The target was a DUF3168 domain-containing protein from Burkholderiales.

Target sequence: MTIQEQLFALLSNATPAAERVYPLIAPDAVARPYVIFQRVSANTENILYGSSGLINTRIQLDVYATTYAQAQDIAAAIDGLMAAWNVQNVSVLSQDFYEPDAKLHRASIDYSIWHP

Starting nanobody, numbered sequentially along its chain: QVQLQESGGGLVEAGGSLRLSCLGSGLTDTPPYMGWFRQAPGKEREFVASIIRSDGFTNYADSVKGRFTISRDNAKNTVYLQMSSLKPEDTAVYYCAGAIRRGSWVWGQGTQVTVSS

The predicted pose of the binder on its target:
Amino acid sequence: MTIQEQLFALLSNATPAAERVYPLIAPDAVARPYVIFQRVSANTENILYGSSGLINTRIQLDVYATTYAQAQDIAAAIDGLMAAWNVQNVSVLSQDFYEPDAKLHRASIDYSIWHP
Amino acid sequence: QVQLQESGGGLVEAGGSLRLSCLGSGLTDTPPYMGWFRQAPGKEREFVASIIRSDGFTNYADSVKGRFTISRDNAKNTVYLQMSSLKPEDTAVYYCAGAIRRGSWVWGQGTQVTVSS
Repeated sequence: MTIQEQLFALLSNATPAAERVYPLIAPDAVARPYVIFQRVSANTENILYGSSGLINTRIQLDVYATTYAQAQDIAAAIDGLMAAWNVQNVSVLSQDFYEPDAKLHRASIDYSIWHP
Repeated sequence: QVQLQESGGGLVEAGGSLRLSCLGSGLTDTPPYMGWFRQAPGKEREFVASIIRSDGFTNYADSVKGRFTISRDNAKNTVYLQMSSLKPEDTAVYYCAGAIRRGSWVWGQGTQVTVSS
């Protein structure tokens, strides 16, 4: 399974977003709340004499919800699920936004993830 | 500092019921997210049920829908898991967990549930 497929399996049905966890863009008219994830970068972890066999992938997760409180609560749940995951990861950036055209609160979290 | 303590585990016959409790100590506010997770021998820990502070939204793993109910009593800082129609495949260590605030996650120590056939 790809790291993206593993992330979907971790998050799907674990929050009020239910199975609404999508790569890059959500379907038109998607129910709220929902989660978007995207790969920001991926780097091969090298050692002095070659590749370690690990990839360091930075993934951005965005929680979209109609209220700030729900966006924050779902973001907190994601933090917990990521912390409990057997895949090594750390949160490296968190930001809150409001999307005026969609009238949605967005909680954005970047994770650094190490995987084969 | 915050601690979560599970209780109510034990041995129960298939088809029976059990209520787990998760008492939070050191809490200054209702946690944004509380959940129950379980781990059977030789398996990875899996999600069971969750409840969100902001709207009380609950969610369940497909394997327990219709049989388990999560609830909370904010006055007692306690989250419950009412389990009914128990099956041998529900046998596991059950963990309470919570996001106390964004970036702050706590696990309980676990309580054993054993369902005999």

All structures and effects described here were computed, with each complex predicted and assessed at its interface, and none was measured.

The first mutant combined P32G in CDR1 with R101N in CDR3, and predicted binding was reduced. In the parent, P32 lay against D73 and A76 on a helix of the target, while R101 only grazed A76. The mutant could not be placed reliably on the target, so its contacts were unknown. Exchanging proline for glycine removes a nonpolar ring and frees the backbone, which may have loosened CDR1, but the effect could not be separated from that of R101N.

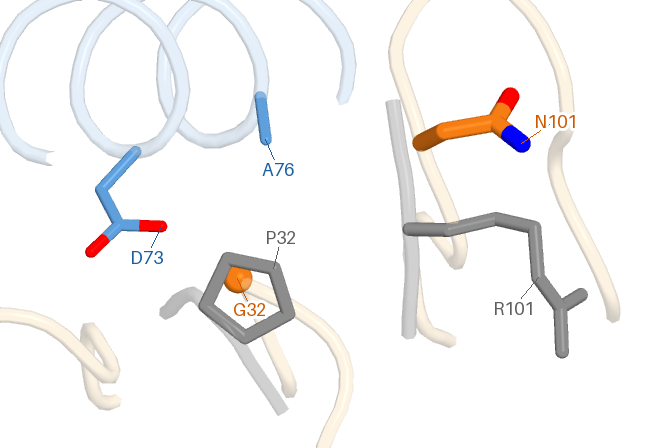
P32G and R101N near target D73 and A76, with the old side chains in gray, the new ones in orange and the target's residues in blue. Throughout, dashed lines are the polar contacts of just the one model drawn; some don't hold up in repeat predictions, and the text doesn't count them.

S54K, in CDR2, weakened predicted binding. The parent's serine sat against target A69 and hydrogen-bonded to D73 through both its backbone and its side chain. With lysine, no dependable binding mode emerged. A positive charge might seem a natural partner for an aspartate, but the serine was already close to the helix, and the much longer lysine probably lacked room.

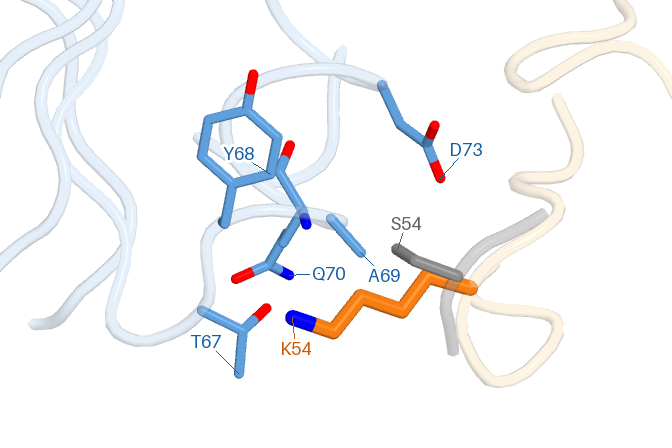
S54K, laid onto the parent's pose, with target T67, Y68, A69, Q70 and D73.

Pairing P32L in CDR1 with S104E in CDR3 produced a large predicted gain. L32 touched the same target residues as the proline had, D73 and A76, and neither serine nor glutamate at position 104 made a lasting contact. Leucine may have covered the small, nonpolar A76 more fully, or allowed CDR1 a more suitable backbone shape. The glutamate could also have acted indirectly through CDR3, and neither mutation was tested alone. Both were carried forward in the new parent.

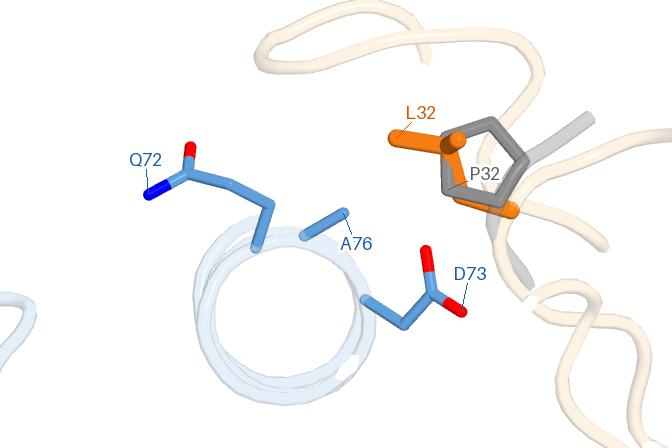
P32L beside target Q72, D73 and A76.

With R101T in CDR3, predicted affinity was much lower. Neither the arginine nor the threonine held a steady contact with the target, yet the backbone hydrogen bond from binder R53 to target D73 disappeared. The local contacts did not explain the loss. One possibility was that R101 helped to hold the binding loops in position, a role that a short, branched threonine could not fill.

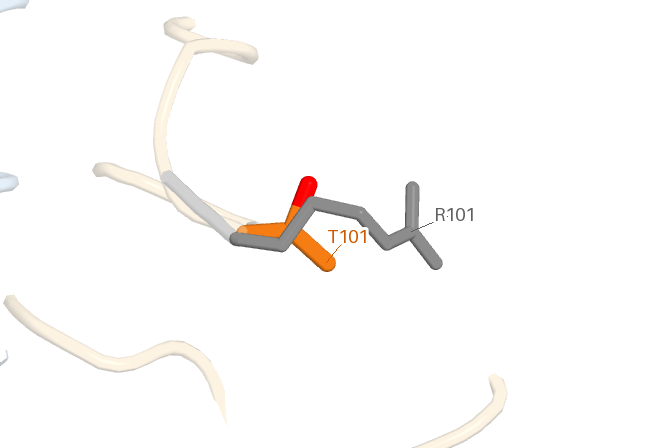
R101T, with no target residue near enough to be drawn.

The CDR1 mutation Y33F caused a large predicted loss. In the parent, Y33 rested on target A77 and donated a hydrogen bond to the backbone of A14, in a loop beside the helix. Phenylalanine preserved the contact with A77 but could not form that bond. Since the two side chains differ only by a hydroxyl, the result suggested that this group was an important anchor, letting one residue engage the helix and the loop together.

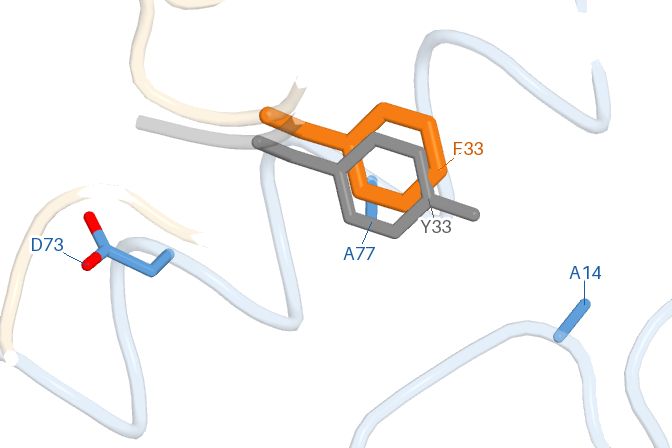
Y33F among target A14, D73 and A77.

Predicted binding was much weaker when L32I in CDR1 was combined with D55E in CDR2. The parent's L32 had contacted target D73 and A76, and its D55 had hydrogen-bonded to Q70, whereas the mutant gave no trustworthy model of the complex. Both mutations conserved chemistry while altering geometry: isoleucine branches nearer the backbone than leucine, and glutamate carries its carboxylate one carbon farther out. Either could have disturbed a close fit.

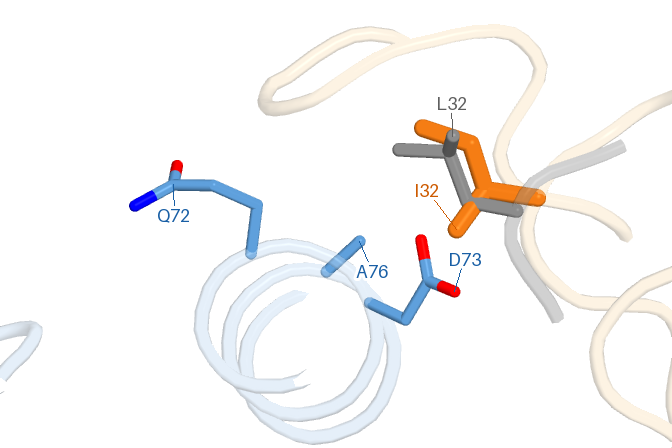
L32I next to target Q72, D73 and A76.

G103S, in CDR3, lowered predicted affinity. Glycine and serine each made only marginal contact with target D79, so the added hydroxyl found no evident partner and the contacts offered little explanation. Glycine can adopt backbone angles that are costly for other residues, and the loop may have relied on that freedom.

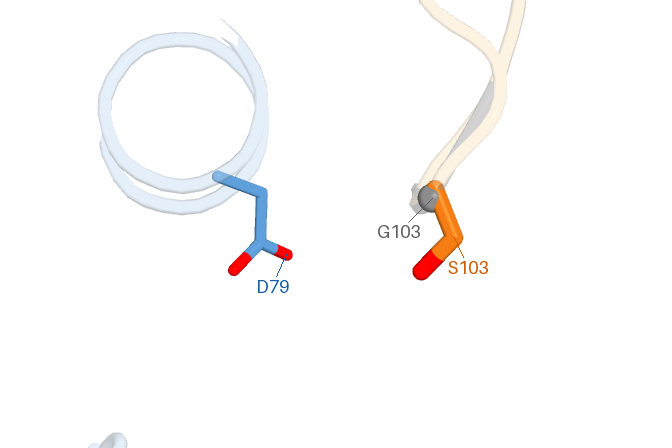
G103S near target D79.

R53N, in CDR2, improved predicted binding. Although R53 had formed a salt bridge with target D73 in the starting design, in the current parent it bonded to D73 only through its backbone. Asparagine retained that hydrogen bond, and binder N59 gained a contact with target P16. The long, charged arginine had apparently become dispensable, and a compact polar residue may have let CDR2 settle more comfortably. The mutant became the parent.

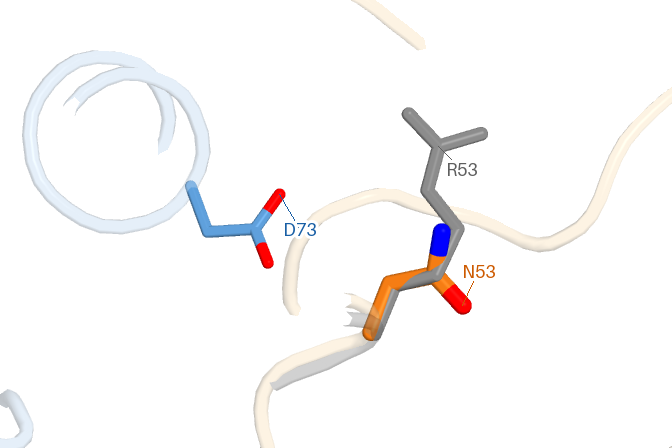
R53N alongside target D73.

Predicted affinity was higher with F57L, also in CDR2. Phenylalanine and leucine both lay against the ring of target P16, so the improvement came without a new partner. Proline offers a small nonpolar surface, and the less bulky leucine may have matched it better than a rigid aromatic ring did. L57 was kept, joining L32, N53 and E104 in the parent.

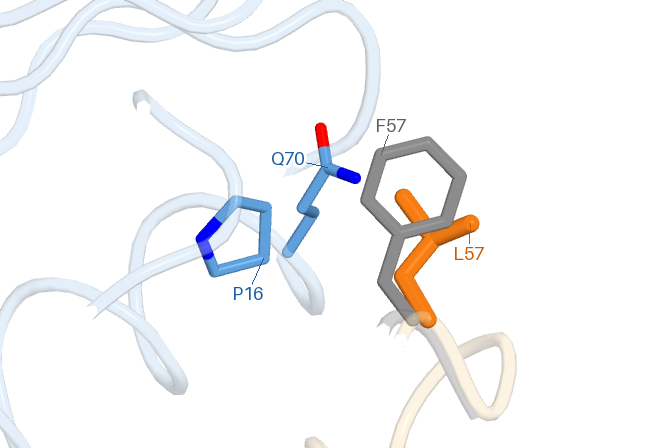
F57L with target P16 and Q70.

W105L, in CDR3, greatly reduced predicted binding. The tryptophan had lain over target G80, where the absence of a side chain leaves the helix surface open to a broad, flat ring. Leucine still reached G80, but contacts changed elsewhere. Binder Y33 lost its hydrogen bond to A14, F47 left N13, and D62 moved away from the like charge of E19. New contacts formed from Y33, F37 and E44 to target A76, A84 and N86, respectively. These changes did not make up the loss, and they suggested that the large indole had helped to seat the nanobody against the target's loop as well as its helix.

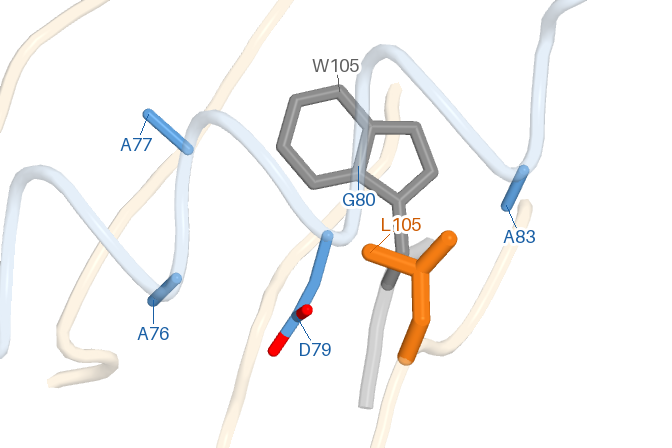
W105L facing target A76, A77, D79, G80 and A83.

A large predicted loss followed N59P in CDR2. The asparagine had touched target T15 and hydrogen-bonded to its backbone. Proline lay against T15 and P16 but lost the bond, having neither a polar side chain nor a backbone NH. Farther away, the backbone hydrogen bond between binder G103 and target D79 was also lost. Nonpolar contact seemed a poor substitute for pairing with the loop's backbone, although proline may also have distorted the binder's own chain.

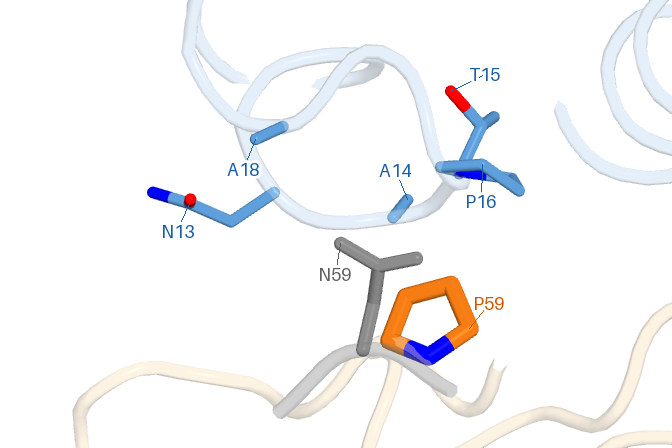
N59P beside target N13, A14, T15, P16 and A18.

A99V, at the base of CDR3, made predicted binding much weaker. In the parent, the methyl group of A99 met target A76, and with valine the position of the nanobody became uncertain. Contact between two alanines implies a close approach of the two backbones. Valine was suitably nonpolar, but its extra methyl groups probably did not fit.

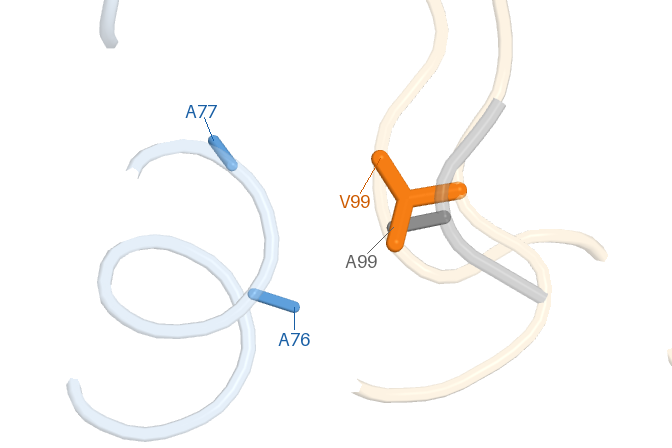
A99V opposite target A76 and A77.

A99N, at the same position, also brought a large predicted loss. Asparagine maintained the contact with target A76 and added a hydrogen bond to its backbone, but the nanobody shifted on the target. Binder L32 lost contact with D73, Y33 lost its bond to A14, and F47 separated from N13. The new bond thus came at the expense of established interactions. Together with the valine mutant, this pointed to size as the constraint at position 99, whether the side chain was polar or not.

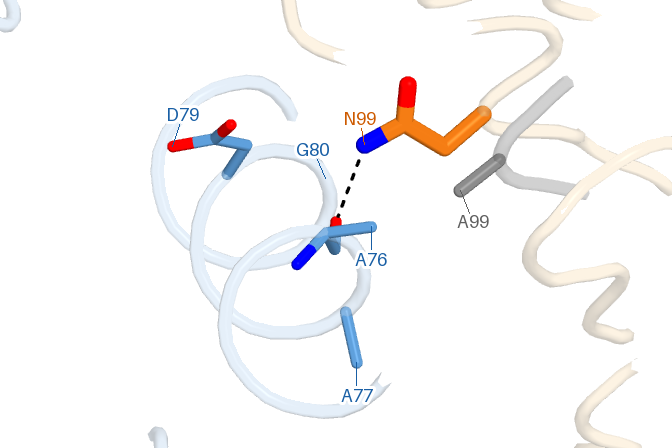
A99N with target A76, A77, D79 and G80.

For the CDR2 mutant L57W, predicted affinity was much lower. Leucine had covered target P16, whereas tryptophan left the complex without a reliable predicted arrangement. Leucine had now fared better than phenylalanine, and far better than tryptophan. That order was consistent with a site of limited space, where additional hydrophobic bulk became an obstruction.

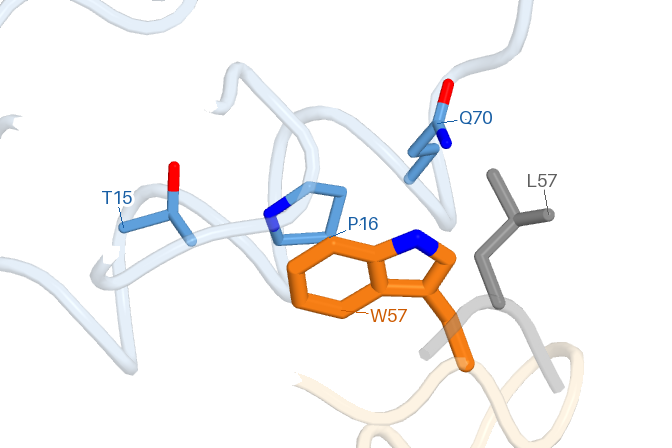
L57W near target T15, P16 and Q70.

S54A, in CDR2, left predicted binding essentially unchanged. Alanine gave up the side-chain hydrogen bond to target D73, but it preserved the backbone bond and the contact with A69, and it also touched Q70. The serine hydroxyl therefore appeared to be dispensable, or its loss was offset by the added contact. Considered alongside S54K, this suggested that smallness mattered more than polarity here. The parent retained serine.

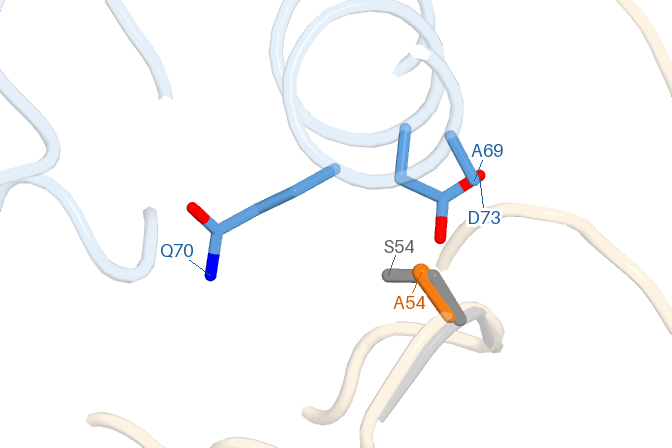
S54A beside target A69, Q70 and D73.

Combining Y33W in CDR1 with S54I in CDR2 greatly weakened predicted binding. The parent's Y33 had linked target A14 and A77, and its S54 had fitted against A69 and D73. No convincing placement was found for the mutant. Tryptophan lacks the tyrosine hydroxyl, and isoleucine added bulk where only small residues had been tolerated. Each was a plausible cause in light of the earlier mutants, but their contributions could not be separated.

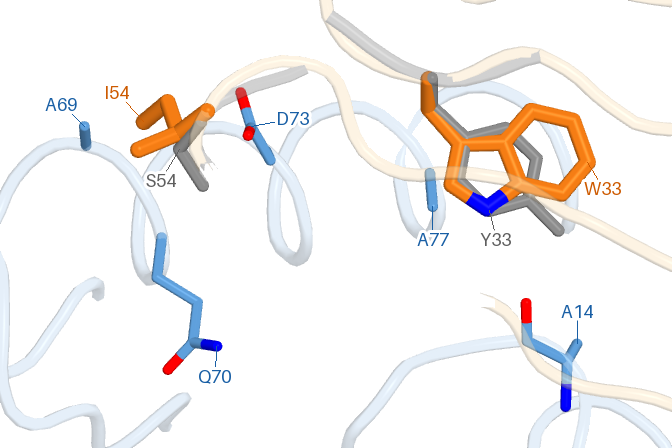
Y33W and S54I, laid onto the parent's pose, with target A14, A69, Q70, D73 and A77.

The best design overall carried P32L, R53N, F57L and S104E. Its predicted binding was much stronger than that of the starting nanobody, and its interface was modelled with confidence.

Final sequence: QVQLQESGGGLVEAGGSLRLSCLGSGLTDTPLYMGWFRQAPGKEREFVASIINSDGLTNYADSVKGRFTISRDNAKNTVYLQMSSLKPEDTAVYYCAGAIRRGEWVWGQGTQVTVSS

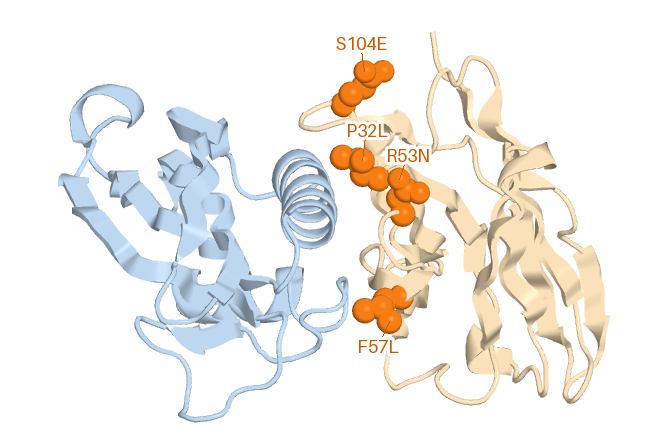
The final complex, with the target in pale blue, the binder in pale orange and the side chains that differ from the start as orange spheres.

The predictions favored a binder that fitted closely along the target's helix from A69 to L81 while holding the neighboring loop from N13 to P16. Along the helix, they favored alanine at binder position 99 opposite A76, serine or alanine at 54 near A69 and D73, and a broad tryptophan at 105 over G80. Leucine at 32, introduced together with E104, covered D73 and A76, and asparagine was preferred to arginine at 53, where the backbone bonded to D73. Binder D55 bonded to target Q70, F37 met L81, and R102 bonded to Q72 and S94 and formed a salt bridge with D79, although none of these was mutated alone.

At the target's loop, the predictions favored side chains able to hydrogen-bond to the backbone, with tyrosine at binder position 33 for A14 and asparagine at 59 for T15, together with a medium-sized leucine at 57 against P16. They also favored retaining G103, whose backbone bonded to target D79 in the final model, and R101, despite its lack of a steady contact. The changes to avoid were added bulk at 54, 57 or 99, a smaller side chain at 105, and removal of the polar groups that anchored the binder to the backbone of the target's loop.